The target was a (2Fe-2S) ferredoxin domain-containing protein from a Planctomycetota bacterium, and the binder was a nanobody. The site combined a helix near the target's C terminus with neighboring strands and loops, offering nonpolar side chains among charged ones.

Target sequence: MTKLVYVCDGGDCAEKGSVELFETLRAKLAEIDPKEQRLRLRKYPCFGGCEHGINITVWPDRVFYSKITANDLDDVVDNIERDAPRIERLCGHVKPDVEEILWQMLDSPY

Starting nanobody: QVQLVESGGGLVQAGGSLRLSCAASGSISRIYLMGWYRQAPGKQRELVAAIVSNGYTVYADSVKGRFTISRDNAKNTVYLQMNSLKPGDTAVYYCNLVQYEGEDLYLYWGQGTQVTVSS

The two are predicted to dock like this:
Amino acid sequence: MTKLVYVCDGGDCAEKGSVELFETLRAKLAEIDPKEQRLRLRKYPCFGGCEHGINITVWPDRVFYSKITANDLDDVVDNIERDAPRIERLCGHVKPDVEEILWQMLDSPY
Amino acid sequence: QVQLVESGGGLVQAGGSLRLSCAASGSISRIYLMGWYRQAPGKQRELVAAIVSNGYTVYADSVKGRFTISRDNAKNTVYLQMNSLKPGDTAVYYCNLVQYEGEDLYLYWGQGTQVTVSS
């Protein structure tokens, strides 16, 4: 099953380095899935939770990580690849109903 | 290119009501979300309310029970009914829209409309 990995883009996230983090993550994912057959990296606009950015989310796992820095990326990649337990220090910063906006958008057939 | 036009802002006494409107035009594709954010002087922009294409709604805790978001899909327009207004609701209110263009989500912002609540 293909996983969609989203990094927040724009606004406060860009000021915190989301563009550089996106490229670093893309390189790390390419090492383990070079043809993008299992993992697809995308950007999503920052429509909430930017104050807790940078954010990385994983669908369909419904994982929402916040306060990401480059030092977290190896752990994040391991979590995505191995279905390891969620990285609790990165969870719970964005309000659940704001997180749910994203899942409702990604679960929609249209 | 998508354009968002807000209207309905103004000056109102505490306890009063206003209804904001935001009409989307231009290259409209598959809209996933429309929402309202606000920014008071010296504060960061914050979510007020959002409505997803499937009808799911979200509200900031500070406005729950007082504000109602709704949409008119035929007009690509979102509304914010603001009741029981308080001086703390004073801010510039921005409409936004998220839509799918290909496989990616794109965000558009309006120019904002001022809401001022006098005591």

Numbering ran sequentially along each chain, without an antibody scheme. All structures and changes in binding were computed, and none was checked by experiment.

At the start, the nanobody's CDR1 lay against the target's Ile101, Met105 and Tyr110, while CDR2 covered the helix from Asp97 to Gln104. CDR3 reached Pro45, Met105 and Arg42. Each candidate was made from the current lead and compared with it, and every mutation was in the nanobody.

The modeling suggested that asparagine 54 to tyrosine, tyrosine 56 to threonine and leucine 105 to tyrosine together loosened binding. In CDR2, Asn54 had hydrogen-bonded to the target's Gln104, and Tyr56 had lain along the same helix. In CDR3, Leu105 had touched the target's Pro45 and Met105. No reliable pose emerged, so the cause remained open.

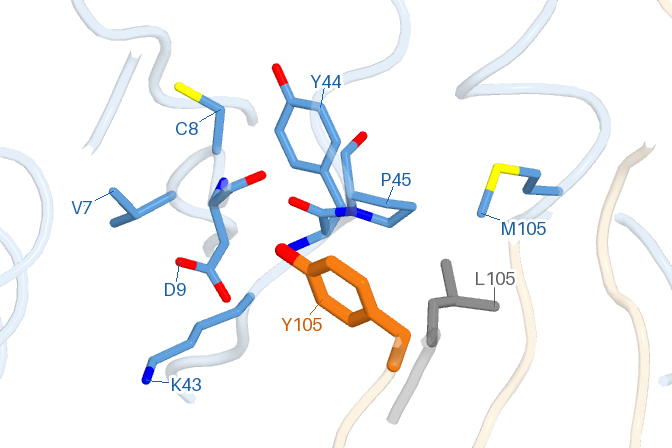
Leucine 105 to tyrosine near the target's Pro45 and Met105, with the old side chain gray, the new one orange and target residues blue. Here and below, any dashes link polar atoms that lie close in one sampled model; some don't hold up in repeat predictions, and the text doesn't count them.

The predicted effect of arginine 30 to lysine, tyrosine 56 to aspartate and tyrosine 59 to tryptophan was neutral. The nanobody docked differently: position 30 traded the target's Tyr110 for a salt bridge with Glu51, and Asp56 left the helix to hydrogen-bond with Tyr110. Position 59 stayed peripheral.

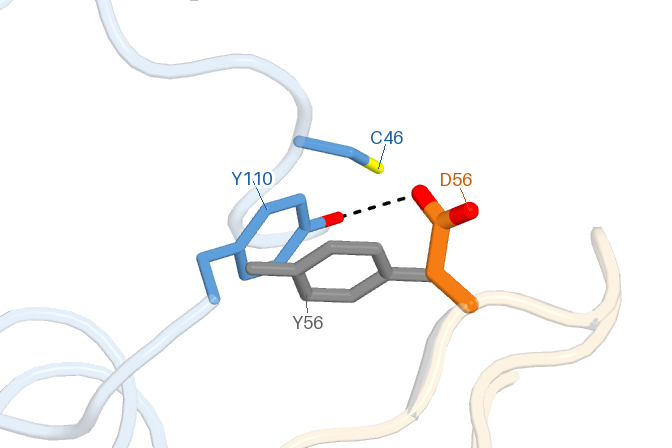
Tyrosine 56 to aspartate near the target's Cys46 and Tyr110, with the old binder laid onto the new pose.

For valine 52 to phenylalanine, the computed binding was essentially unchanged. This CDR2 valine had rested on the target's Gln104, whereas the ring met Phe47 and Met105 in a different pose. Those nonpolar partners suited it, but rearranging the interface brought no evident benefit.

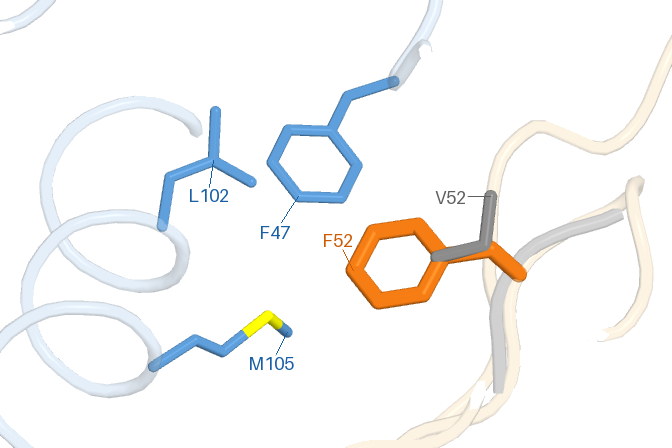
Valine 52 to phenylalanine near the target's Phe47 and Met105, with the old binder laid onto the new pose.

With leucine 105 to phenylalanine, predicted association was favored over the current lead. The ring kept the target's Pro45 and Met105 and also reached Tyr6 and Leu106, probably filling this hydrophobic hollow more completely. Nearby, the nanobody's Leu33 gained the target's Phe47, while its Val98 lost Met105. This candidate became the lead.

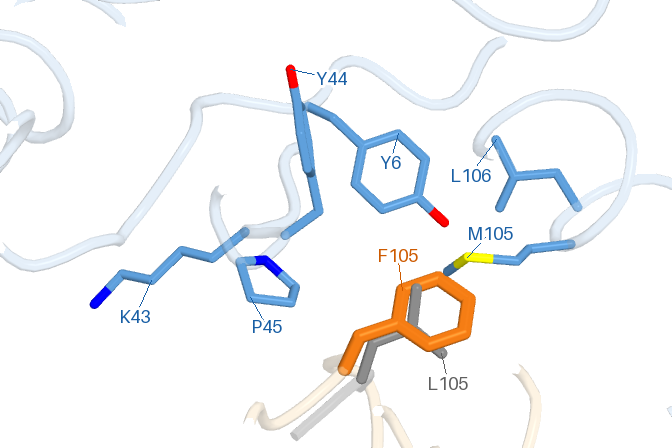
Leucine 105 to phenylalanine among the target's Tyr6, Pro45, Met105 and Leu106.

The modeled complex suggested that leucine 33 to isoleucine left binding about the same. Both isomers sat in CDR1 against the target's Phe47, Ile101 and Met105, a nonpolar patch apparently indifferent to where the side chain branched.

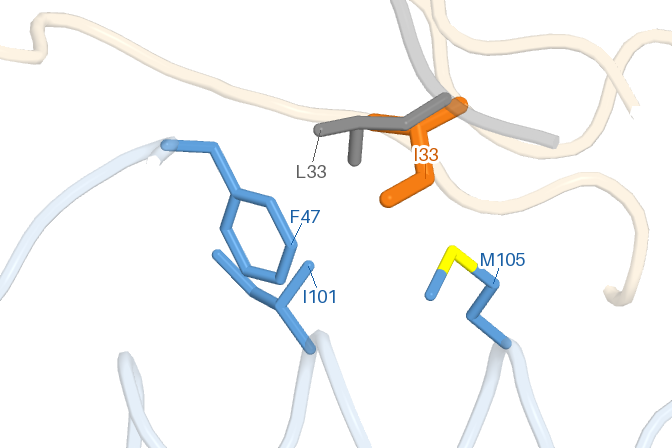
Leucine 33 to isoleucine beside the target's Phe47, Ile101 and Met105.

Tyrosine 32 to lysine, tyrosine 56 to isoleucine and aspartate 104 to asparagine had a neutral predicted effect. In CDR1, Lys32 added hydrogen bonds to the target's backbone at Met105, Ser108 and Tyr110, where the tyrosine had only packed. However, Ile56 kept just Gln104 of its helix partners, and Asn104 in CDR3 lost a hydrogen bond to the target's Lys43 backbone. Gains and losses may have canceled.

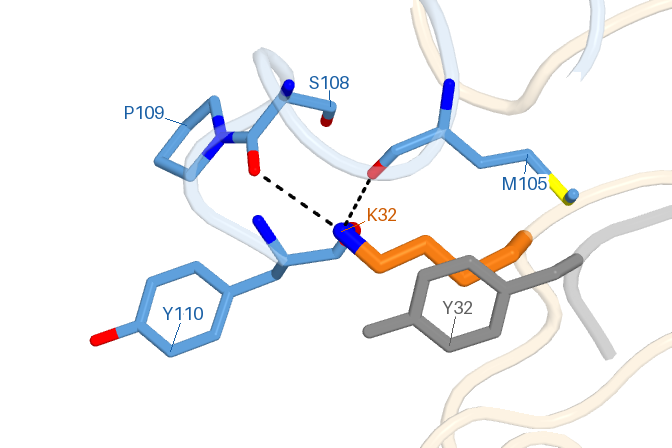
Tyrosine 32 to lysine near the target's Met105, Ser108 and Tyr110.

For phenylalanine 105 to valine, tyrosine 106 to threonine and leucine 107 to phenylalanine, the computed change was a large decrease in binding. All three CDR3 residues had bordered the target's Pro45, Tyr106 only marginally. Valine plausibly underfilled the hollow, but without a dependable pose or separate mutations this remained an inference.

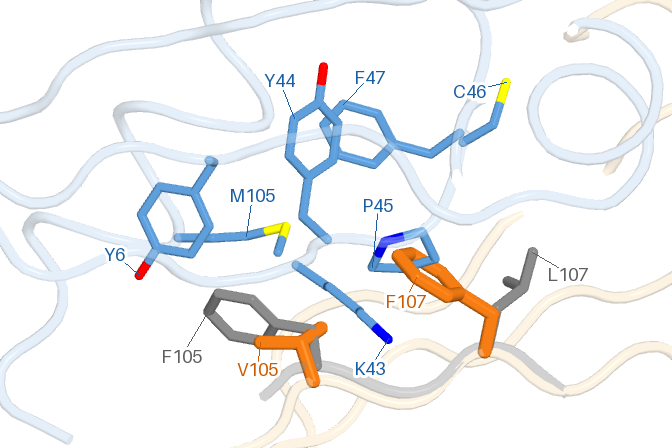
Phenylalanine 105 to valine and leucine 107 to phenylalanine near the target's Tyr6, Pro45 and Phe47, with the variant laid onto the earlier pose.

For the nanobody carrying arginine 30 to leucine, tyrosine 32 to valine and tyrosine 56 to glutamine, modeled association was disfavored. Leu30 could not hydrogen-bond to the target's Tyr110 backbone as arginine had, Val32 retained only Met105, and Gln56 retained only Gln104. The framework's Asp61 also lost its salt bridge with the target's Lys95 and approached the like-charged Asp97. These losses may have added up.

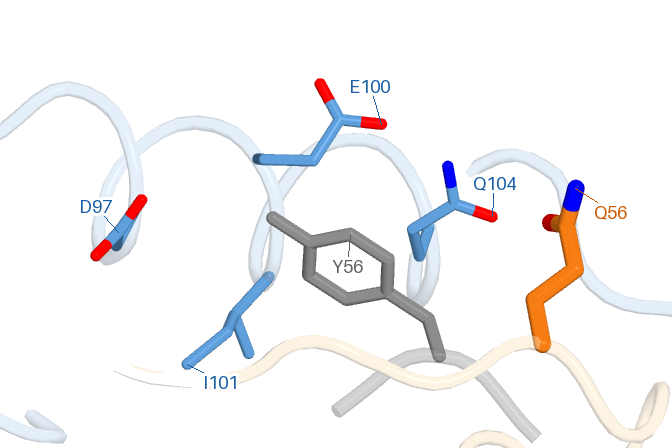
Tyrosine 56 to glutamine beside the target's Asp97, Glu100, Ile101 and Gln104.

The model suggested that valine 98 to threonine did not alter binding. The similarly shaped threonine preserved this CDR3 contact with the target's Pro45, and its hydroxyl found no target partner.

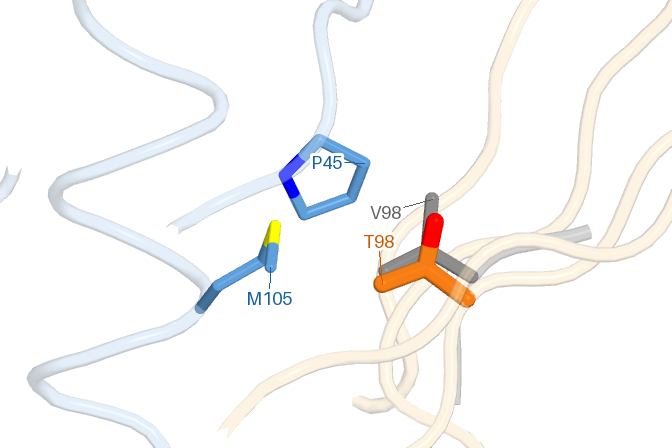
Valine 98 to threonine near the target's Pro45 and Met105.

The predicted effect of arginine 30 to lysine, tyrosine 59 to phenylalanine and phenylalanine 105 to histidine was strongly negative. No trustworthy pose was found. Arg30 had held the target's Tyr110, and Tyr59 had only grazed Asp97. A smaller, polar ring in the hydrophobic hollow was the likeliest cause, though it was not tested alone.

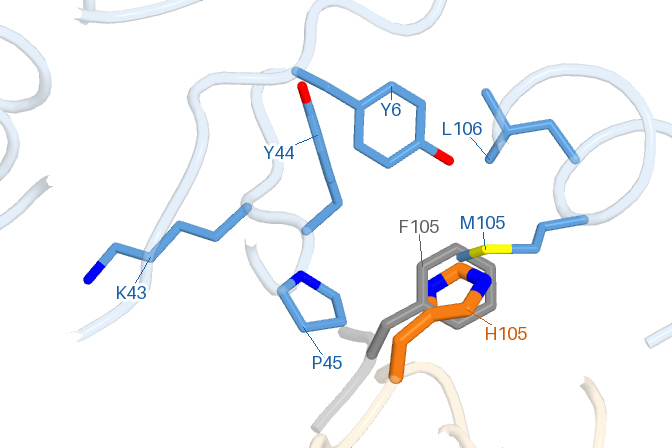
Phenylalanine 105 to histidine among the target's Tyr6, Pro45, Met105 and Leu106.

For leucine 33 to phenylalanine, the computed change in binding was negligible. The ring met the same target residues, Phe47, Ile101 and Met105, so this patch seemed to accept extra bulk without rewarding it.

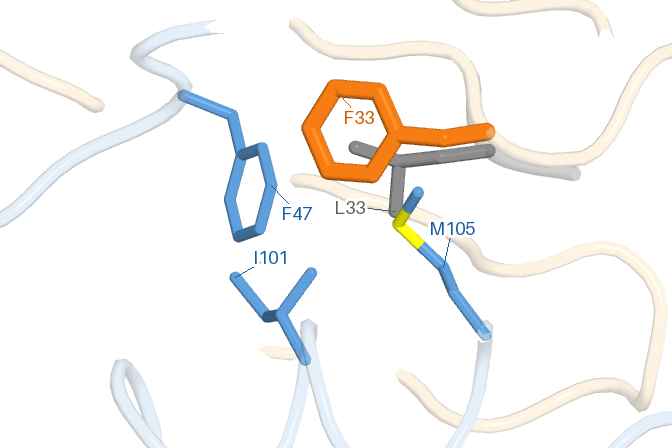
Leucine 33 to phenylalanine beside the target's Phe47, Ile101 and Met105.

With tyrosine 32 to glutamate, predicted association was on par with the current lead. Glutamate stayed against the target's Met105 but gave up Ser108 and Tyr110, suggesting that the ring's contacts there contributed little.

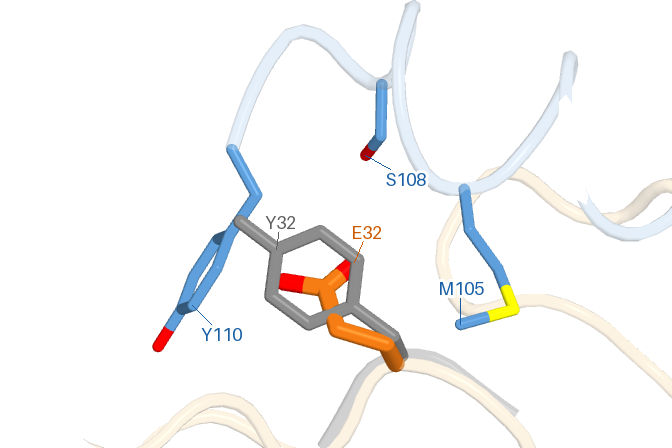
Tyrosine 32 to glutamate near the target's Met105, Ser108 and Tyr110.

The modeled complex suggested that tyrosine 106 to isoleucine made little difference to binding. Tyrosine had only brushed the target's Pro45, and isoleucine made no lasting contact, so there was little to lose.

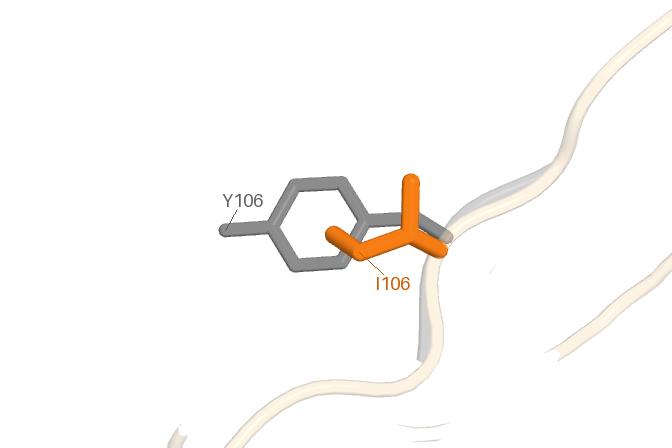
Tyrosine 106 to isoleucine, with no target residue close enough to be drawn.

The predicted effect of glutamate 103 to lysine was strongly positive. This CDR3 residue gave up a salt bridge with the target's Arg42, packed against Leu4 and formed a backbone hydrogen bond with Tyr6. The nanobody's Ile31 gained the target's Met105 and Ser108, and its Val98 gained Phe47, while Tyr32, Tyr37 and Leu107 lost contacts. A better seating of the loops may have outweighed the lost ion pair. This candidate became the lead.

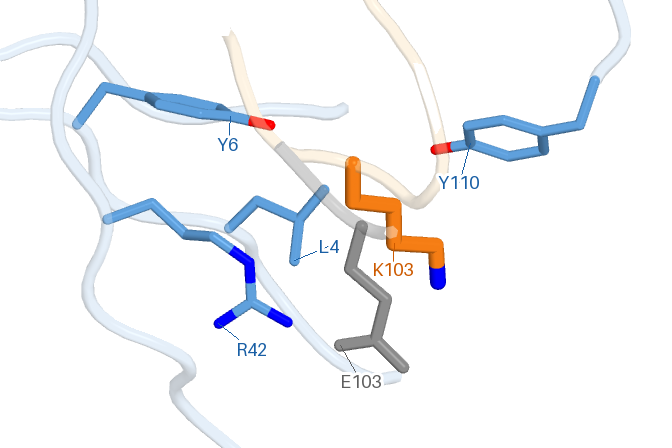
Glutamate 103 to lysine near the target's Leu4, Tyr6 and Arg42, with the old binder laid onto the new pose.

For tyrosine 100 to arginine, the computed change was a large decrease in binding. The CDR3 tyrosine had covered the target's Met105 and Leu106, but arginine lay against Tyr110 instead. The nanobody's Ile31 and Val98 lost their recent gains, suggesting that the interface had slipped back toward its earlier arrangement.

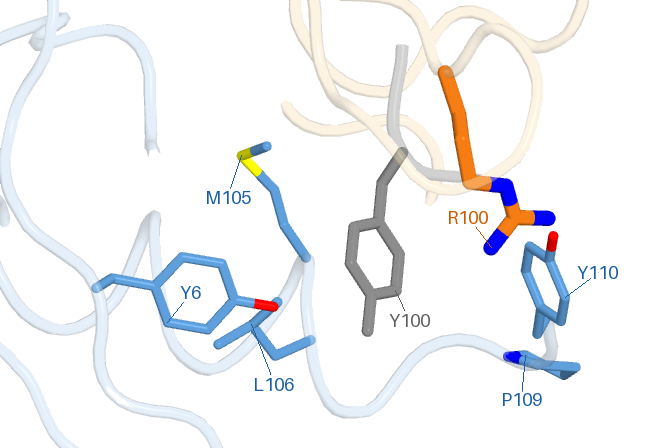
Tyrosine 100 to arginine near the target's Met105, Leu106 and Tyr110.

For the nanobody carrying tyrosine 32 to asparagine, leucine 33 to isoleucine and tyrosine 100 to arginine, modeled association was favored. This time Arg100 stayed on the target's Met105 and Leu106 and hydrogen-bonded to their backbone, whose carbonyls at the helix end suit a positive donor. The nanobody's Ile31 gained the target's Tyr110, and its Lys103 gained Arg42 and Trp59. Positions 32 and 33 kept their contacts, yet one or both mutations apparently let the arginine settle, in a way those contacts did not explain. All three were carried into the new lead.

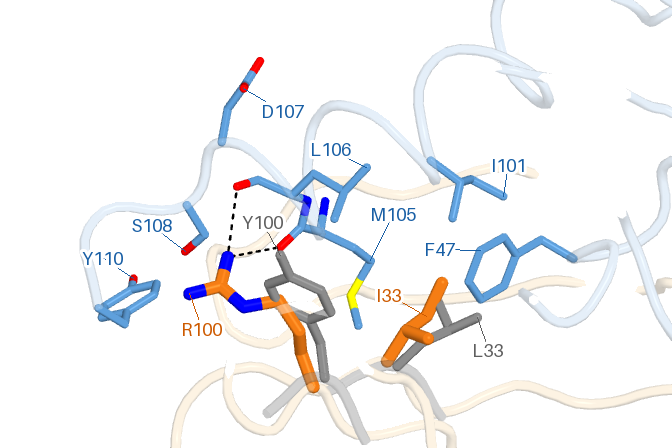
Tyrosine 100 to arginine and leucine 33 to isoleucine near the target's Phe47, Ile101, Met105 and Leu106.

The model suggested that tyrosine 56 to phenylalanine left binding unchanged. The ring still lay on the target's Glu100, Ile101 and Gln104, so the lost hydrogen bond to the Asp97 backbone seemed dispensable.

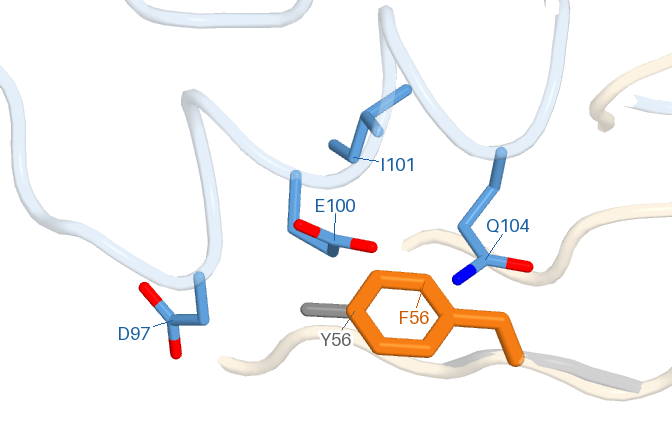
Tyrosine 56 to phenylalanine beside the target's Asp97, Glu100, Ile101 and Gln104.

Isoleucine 31 to leucine, asparagine 32 to leucine and valine 52 to threonine had a strongly negative predicted effect. Leu31 lost the target's Met105, Ser108 and Tyr110, while Leu32 picked up Met105 and Ser108. Thr52 hydrogen-bonded to the target's Gln104, but the nanobody's Asn54 no longer did, and its Arg100 let go of Met105. A disturbed fit around the helix end was plausible, though no single mutation could be blamed.

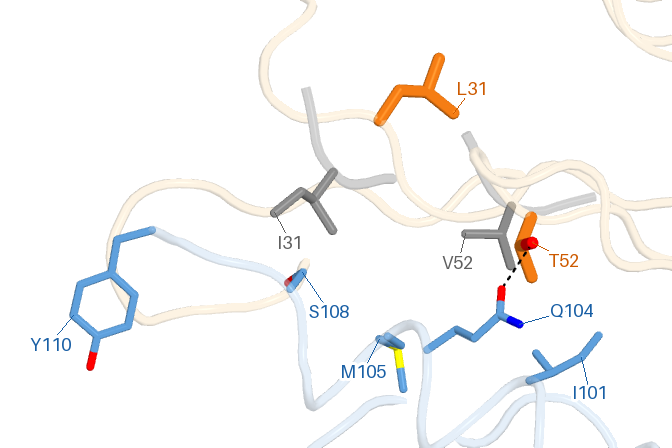
Valine 52 to threonine and isoleucine 31 to leucine near the target's Gln104, Met105, Ser108 and Tyr110.

The best design overall carried Asn32, Ile33, Arg100, Lys103 and Phe105. It was predicted to bind far better than the start, and its modeled interface was confident.

Final nanobody: QVQLVESGGGLVQAGGSLRLSCAASGSISRINIMGWYRQAPGKQRELVAAIVSNGYTVYADSVKGRFTISRDNAKNTVYLQMNSLKPGDTAVYYCNLVQREGKDFYLYWGQGTQVTVSS

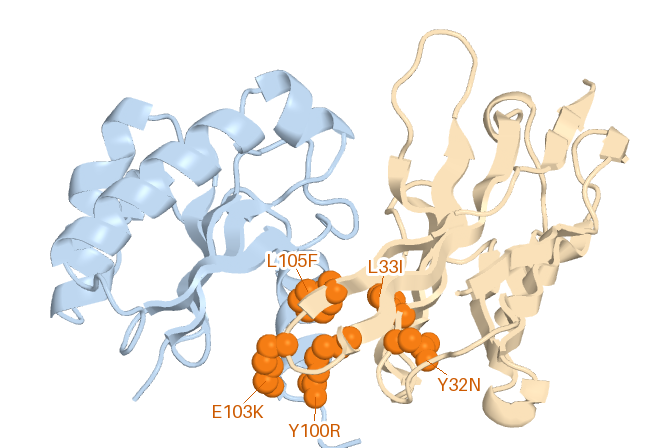
The final complex, with the target pale blue, the binder pale orange and side chains that differ from the start as orange spheres.

The predictions favored a CDR3 with phenylalanine at 105, filling the target's hollow around Tyr6, Pro45, Met105 and Leu106, and lysine rather than glutamate at 103, lying along the Leu4 and Tyr6 strand. Arginine at 100 was favored only alongside the CDR1 mutations, when it held the target's helix end. The rest of the modeled interface relied on Ile31 against the target's C-terminal tail, a hydrophobic residue at 33, Asn54 bonded to the target's Gln104 and an aromatic ring at 56, with or without a hydroxyl. Nanobody positions 32, 98 and 106 tolerated the single substitutions tried. The predictions argued against arginine at 100 on its own and, less firmly because the mutations came in groups, against smaller or more polar residues at 105, replacing Ile31, or stripping contacts from CDR1 and CDR2 together.